# Reading a nanobody interface on a WYL domain-containing protein

The target, a WYL domain-containing protein from Streptosporangiaceae (possibly one domain of it), has this sequence: MPIRTAIAERHRLEFSYKGLPRTVTPWALGITKDGVWRVRAAQVGGFSSSGRAGDDLPKLFDVAGMSGLVLLPEHFEVPLQYRQDDSAFVRLDIQL

The starting binder, a 112-residue nanobody, has this sequence: EVQLVESGGGLVQAGGSLRLSCVASGIDISSDIMAWYRQPPGNERDWVATIYEDDTYYADSVKGRFTVSRDNAKNTLYLQMNSLEPEDTATYYCWDLEDNIWGQGTLVTVSS

Co-folded model of the target and the binder:
Amino acid sequence: MPIRTAIAERHRLEFSYKGLPRTVTPWALGITKDGVWRVRAAQVGGFSSSGRAGDDLPKLFDVAGMSGLVLLPEHFEVPLQYRQDDSAFVRLDIQL
Amino acid sequence: EVQLVESGGGLVQAGGSLRLSCVASGIDISSDIMAWYRQPPGNERDWVATIYEDDTYYADSVKGRFTVSRDNAKNTLYLQMNSLEPEDTATYYCWDLEDNIWGQGTLVTVSS
Repeated sequence: MPIRTAIAERHRLEFSYKGLPRTVTPWALGITKDGVWRVRAAQVGGFSSSGRAGDDLPKLFDVAGMSGLVLLPEHFEVPLQYRQDDSAFVRLDIQL
Repeated sequence: EVQLVESGGGLVQAGGSLRLSCVASGIDISSDIMAWYRQPPGNERDWVATIYEDDTYYADSVKGRFTVSRDNAKNTLYLQMNSLEPEDTATYYCWDLEDNIWGQGTLVTVSS
């Protein structure tokens, strides 16, 4: 599973989401309080419907809404602002 | 080849029940994170239920009426749908998160 590998080994991910290409650094995978599987990730490339691509603010992405998911060879460093046990998740599968 | 195949959809009157099945082939889903989604006519695909290990999660609109389960011996995911309402009319899809695989869907039509 590319998402778990990318979090465990600190790889970038690429995918299409809401019709737009995204490149992210993934931080955590789990279930949010509404029961949906999500990835917390910082977008480092591509476009965002909010217009904040490349900002330091990480976003929640609905996993079922991702298409064309690709594990990229580039690694990333754990961000200084990263905090474990993101309170948005009721159940975490994997995190940094 | 890896496939998910849904079945058990059909026409049912309001207040009725259906059980949907999702049979997996080419993968073992016994430990997988699985979900049901539905797409009402002319609308976006909506999350319905998730099963992860022994835990189950439900959309508010189906809580108390729908139950997700699996039979690992049959490599099959189920959705038991009770007290059906016309608003439950949709194509129902099973989804395997682990391999990011969708079934082709099964149509459920609930008439008043």

Numbering runs sequentially along each chain and follows no antibody scheme. All structures and effects described here are model-based predictions, untested by experiment. Each mutant is built on the best design so far, the current lead, and compared with it.

## The site

On the target, the site takes in strand residues Ile31, Gly35, Val36, Trp37 and Arg91, helix residues Val63 and Ala64, and loop residues Met1 and Asp34, with Arg4 and Asp93 also involved.

The binder's CDR1 places Ile33 against target Trp37. Its CDR2 meets Ile31, Trp37 and Arg91, with binder Glu53 and Asp55 both forming salt bridges to the arginine. CDR3 covers target Met1, Arg4, Trp37, Val63 and Ala64. The binder's framework also takes part: Trp47 lies along target Asp34, Gly35 and Val36, while Tyr37 and Trp102 rest on target Ala64.

## The CDR2 tyrosines and the edge of CDR3

Taken as a pair, Tyr52Trp + Tyr57Arg is predicted to disfavor binding. In the starting binder, CDR2 Tyr52 lies against target Trp37 and Arg91 and hydrogen-bonds to Asp93, while Tyr57 covers target Ile31. The mutant cannot be placed reliably on the target, so its contacts are unknown. Tryptophan may be too bulky, or the new arginine may be repelled by target Arg91, but the two effects cannot be separated. The starting design remains the current lead.

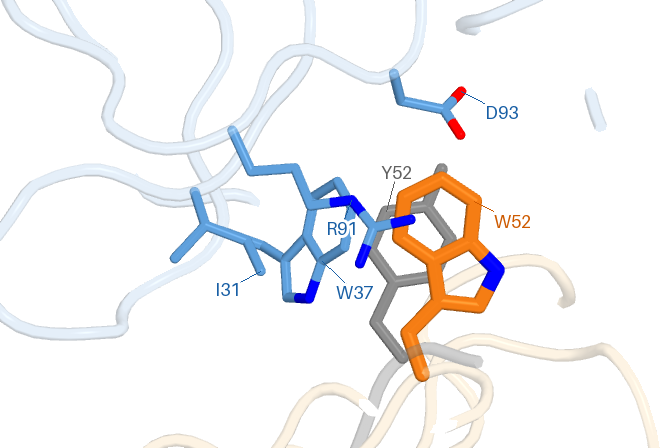
Tyr52Trp, laid onto the earlier design's pose beside target Ile31, Trp37, Arg91 and Asp93, with the old side chain gray, the new one orange and target residues blue. Throughout, dashed lines are the polar contacts of just the one model drawn; the text counts only contacts that most of the models share.

The thing to know about Glu98Asp is that it is expected to weaken the interaction with the target. Binder Glu98, in CDR3, forms a salt bridge with target Arg4, whereas the mutant has no dependable binding geometry. Aspartate keeps the charge but is one methylene shorter, so it plausibly offers less reach and less nonpolar surface. The mutation is not kept.

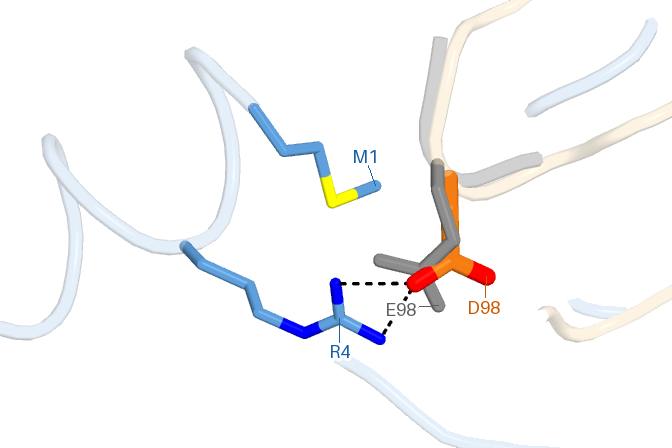
Glu98Asp, shown with target Met1 and Arg4.

Modeling suggests that, upon Tyr52Leu, the binder loses affinity for the target. Leucine has neither the ring that meets target Trp37 and Arg91 nor the hydroxyl that reaches Asp93. However, the modeled complex is too uncertain to show whether those losses matter or the branched side chain simply fits badly. The current lead is unchanged.

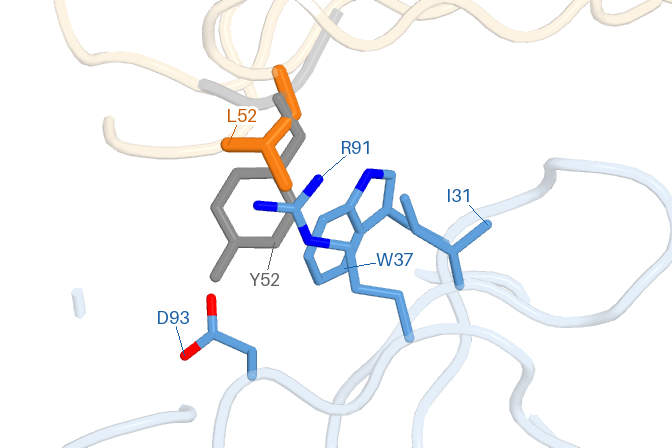
Tyr52Leu, shown with target Ile31, Trp37, Arg91 and Asp93.

Taken on its own, Glu98Leu appears to favor binding in the model. The salt bridge to target Arg4 gives way to nonpolar contact with Arg4 and Met1, and binder Asn100 gains a hydrogen bond to the backbone of target Met66. An exposed salt bridge often contributes little because water competes for both charges, so covering a methionine and the aliphatic part of an arginine may be worth more. This mutant becomes the current lead.

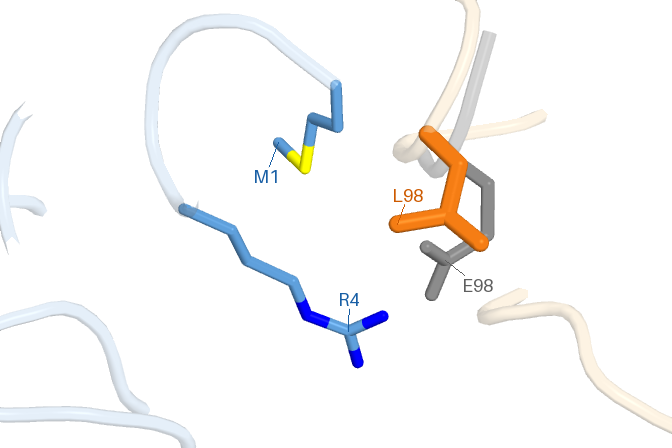
Glu98Leu, shown with target Met1 and Arg4.

## Around target Trp37, Gly35 and the helix

The thing to know about Ile33Asn + Asn100Leu is that the pair is predicted to strengthen the interaction. In CDR1, Asn33 lies against target Trp37, as the isoleucine does. In CDR3, Leu100 exchanges the hydrogen bond to the target's Met66 backbone for hydrophobic contact with Leu69.

CDR2 adjusts too. Binder Thr50 leaves target Trp37 and hydrogen-bonds to the backbone of Gly35, Tyr52 adds contact with target Ile31, and Tyr57 with target Gly35. The gain could come from either mutation or from this broader resettling. Both mutations enter the current lead.

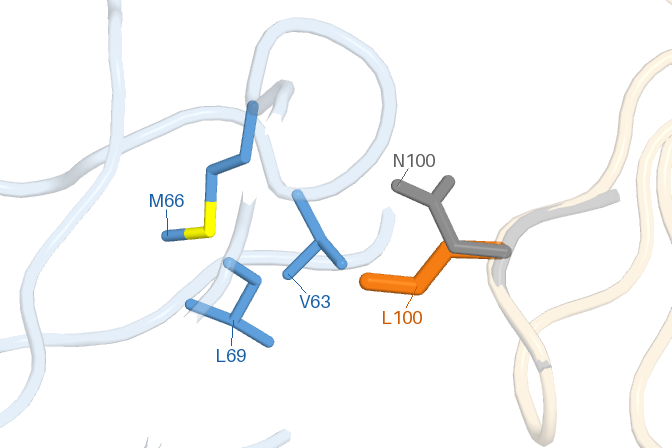
Asn100Leu, shown with target Val63, Met66 and Leu69.

Upon Thr50Tyr, the modeled binder loses a great deal of affinity. Thr50 is a small CDR2 residue hydrogen-bonded to the backbone of target Gly35, and with tyrosine there the model finds no convincing complex. Bonding to a backbone requires close approach, which a large ring probably obstructs. Threonine stays.

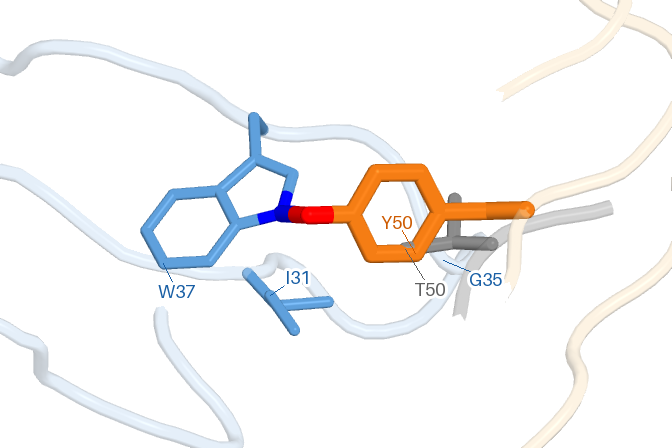
Thr50Tyr, shown with target Ile31, Gly35 and Trp37.

Taken together, Glu53Tyr + Trp95Tyr appears to disfavor binding strongly in the prediction. Binder Glu53 pairs with target Arg91, and Trp95, in CDR3, by now spans target Trp37, Val63 and Ala64. The mutant's position on the target is unresolved. It removes a negative charge and shrinks a broad hydrophobic ring system, and either change could be responsible. Neither is carried forward.

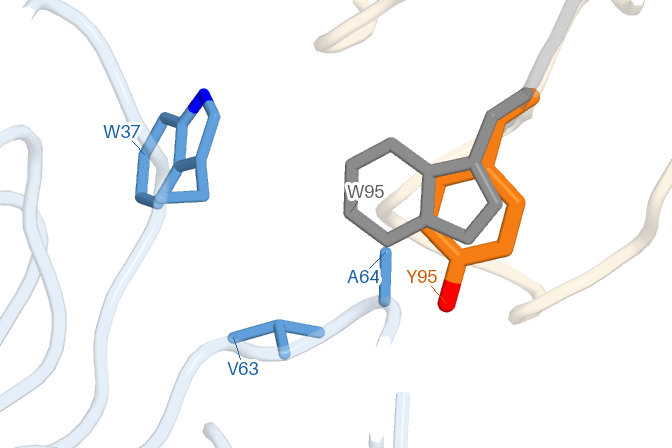
Trp95Tyr, shown with target Trp37, Val63 and Ala64.

The thing to know about Tyr57Gln is that it greatly weakens the computed interaction. Binder Tyr57 lies across target Ile31 and Gly35, and no trustworthy arrangement emerges for the glutamine mutant. An isoleucine beside a glycine offers a surface suited to a flat ring, which a flexible polar chain probably covers poorly. This would also fit the earlier mutant containing Tyr57Arg. Tyrosine is retained.

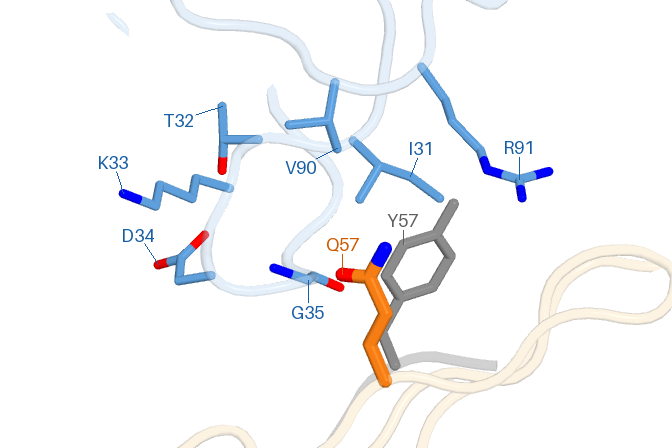
Tyr57Gln, shown with nearby target residues including Ile31, Gly35, Val90 and Arg91.

Modeling suggests that Leu100Phe costs the binder affinity. Binder Leu100 touches target Leu69, and phenylalanine keeps that contact while extending to Val63 and Met66. The contacts alone do not explain the loss, though the rigid ring may fit with some strain. Touching more of the target is no guarantee of improvement, and the current lead keeps leucine.

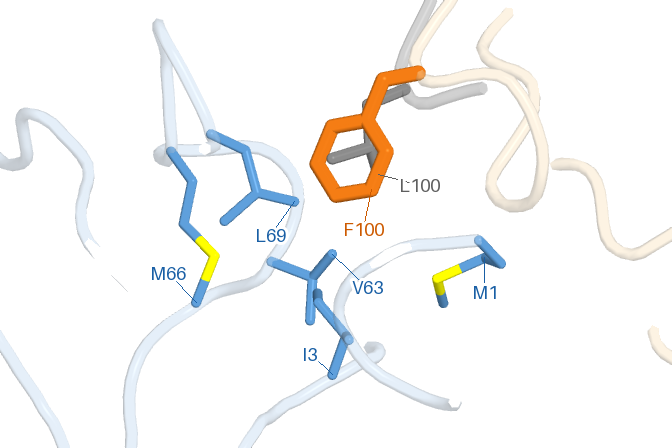
Leu100Phe, shown with target Met1, Ile3, Val63, Met66 and Leu69.

## The Arg91 side and the Met1 side

Taken on its own, Tyr52Gly is predicted to favor binding. Binder Tyr52 contacts target Ile31, Trp37 and Arg91 and hydrogen-bonds to Asp93, whereas glycine only grazes Arg91. The salt bridge from binder Glu53 to that arginine also disappears. In return, binder Asn33 hydrogen-bonds to target Arg91, framework Tyr37 hydrogen-bonds to target Asp62, and Tyr57 reaches target Val90.

A reasonable inference is that removing the side chain lets its neighbors settle into a better fit. Leucine and tryptophan, tried in the starting background, would not free that room. A residue with many contacts can thus still be worth replacing, and the glycine mutant becomes the current lead.

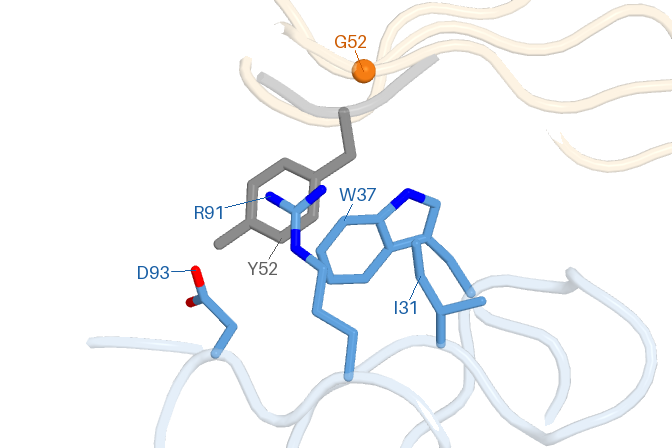
Tyr52Gly, shown with target Ile31, Trp37, Arg91 and Asp93.

The thing to know about Leu97Ile is that it is expected to weaken the interaction. In the current lead, CDR3 Leu97 sits against target Met1 and Trp37. Isoleucine keeps these contacts and adds Val63, but neighboring binder Leu98 loses its hold on target Met1. Moving the branch point closer to the backbone may shift the loop at its neighbor's expense. Leu97 stays.

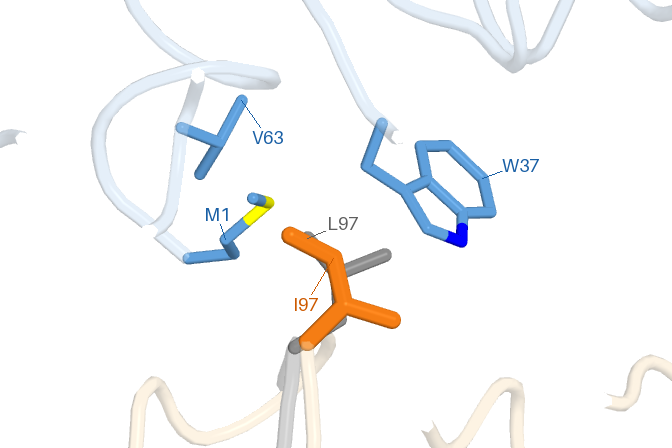
Leu97Ile, shown with target Met1, Trp37 and Val63.

Modeling suggests that, upon Asn33Leu, the binder's affinity falls sharply. Binder Asn33 now both rests on target Trp37 and hydrogen-bonds to Arg91, and the mutant yields no credible complex. Leucine resembles asparagine in shape but cannot accept a hydrogen bond, which points to the amide as the useful feature. The mutation is dropped.

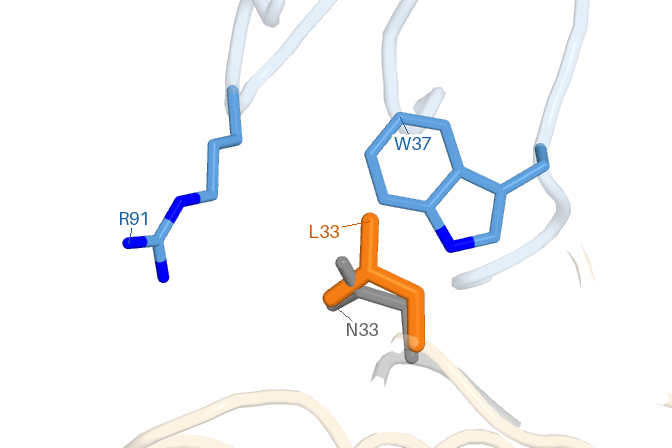
Asn33Leu, shown with target Trp37 and Arg91.

Taken on its own, Leu98Met appears roughly binding-neutral in the model. Either side chain at this binder position touches target Met1. The site seems to accept a medium-sized hydrophobic residue without insisting on one shape. With no clear gain, the current lead keeps leucine.

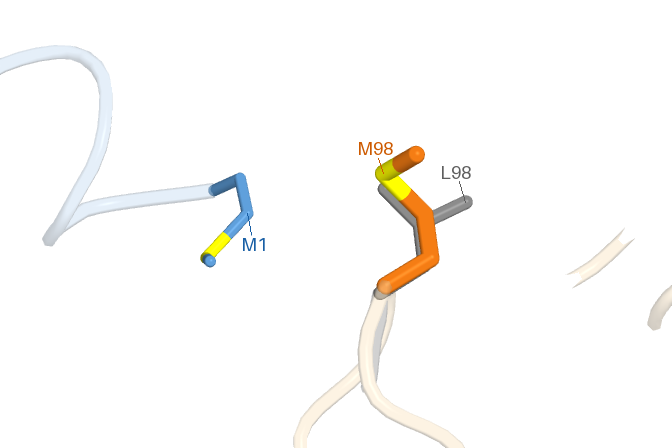
Leu98Met, shown with target Met1.

The thing to know about Asn33Ile, which restores the starting residue, is that it greatly weakens the predicted interaction. Like leucine, isoleucine cannot supply the hydrogen bond to target Arg91, and the model no longer places the binder with any certainty. Yet isoleucine sits against target Trp37 in the starting design. The need for asparagine may therefore depend on the rest of the binder, particularly Gly52, with which that hydrogen bond first appears. Asn33 stays.

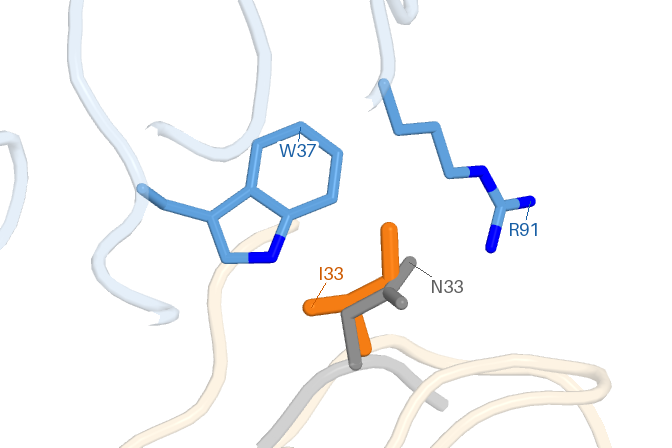
Asn33Ile, shown with target Trp37 and Arg91.

Upon Asp55Val, the binder is predicted to lose affinity. CDR2 Asp55 forms a salt bridge with target Arg91, while valine only brushes Ile31 and Arg91. Binder Asn33 also loses its hydrogen bond to the arginine, suggesting that the aspartate holds Arg91 where the amide can reach it. Unlike Glu98Leu, this exchange of a charge for a hydrophobic group brings little new contact, and it is not kept.

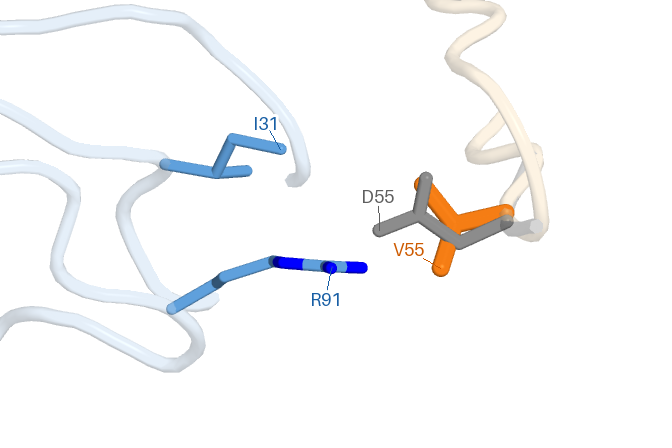
Asp55Val, shown with target Ile31 and Arg91.

Taken together, Asp55Lys + Trp95Leu is predicted to disfavor binding strongly. Lysine puts a positive charge where binder Asp55 pairs with target Arg91, and leucine is much smaller than the tryptophan covering target Trp37, Val63 and Ala64. No reliable complex emerges. Repulsion and lost packing are both plausible, but their shares are unknown, and the current lead stands.

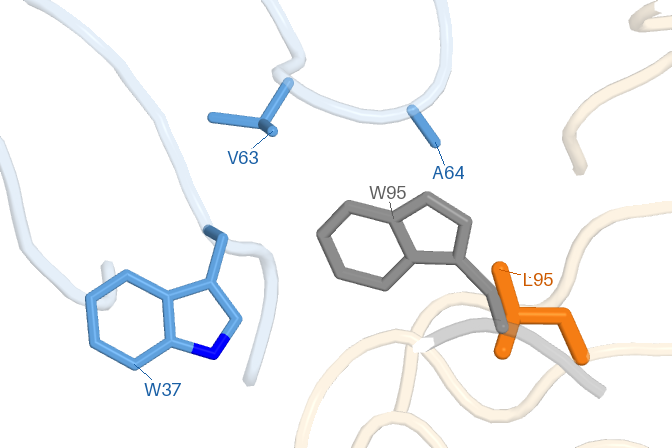
Trp95Leu, shown with target Trp37, Val63 and Ala64.

## What the target wants

The best design overall carries Ile33Asn + Tyr52Gly + Glu98Leu + Asn100Leu. It is predicted to bind far better than the starting nanobody, and its interface is modeled with confidence.

Its sequence is: EVQLVESGGGLVQAGGSLRLSCVASGIDISSDNMAWYRQPPGNERDWVATIGEDDTYYADSVKGRFTVSRDNAKNTLYLQMNSLEPEDTATYYCWDLLDLIWGQGTLVTVSS

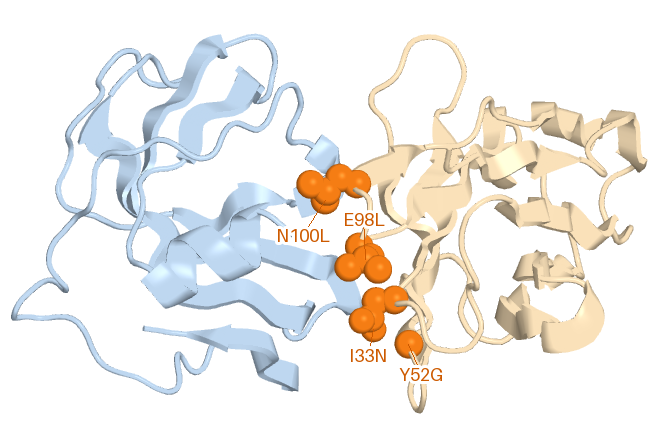
The whole final complex, with the target pale blue, the binder pale orange and the side chains that differ from the start as orange spheres.

Around target Arg91, the predictions favor polar partners with room to fit: a negative charge at binder position 55, an amide at 33 and glycine at 52. Along target Gly35, they favor the small, hydrogen-bonding binder Thr50 and an aromatic Tyr57, which also covers target Ile31 and Val90.

Across target Met1, Trp37, Val63 and Ala64, they favor hydrophobic CDR3 residues: leucine at 97, leucine or methionine at 98, and probably tryptophan at 95, although that position is only changed alongside others. Leucine is preferred to phenylalanine at binder position 100, despite making no clear contact in the final model. Framework Tyr37, Trp47 and Trp102 complete the binder's interface, but are never varied.

The predictions argue against a large ring at binder position 50, a flexible polar chain at 57, branching near the backbone at 97 and an acidic residue at 98. They also discourage hydrophobic replacements for Asn33 and Asp55, the binder's polar partners for target Arg91.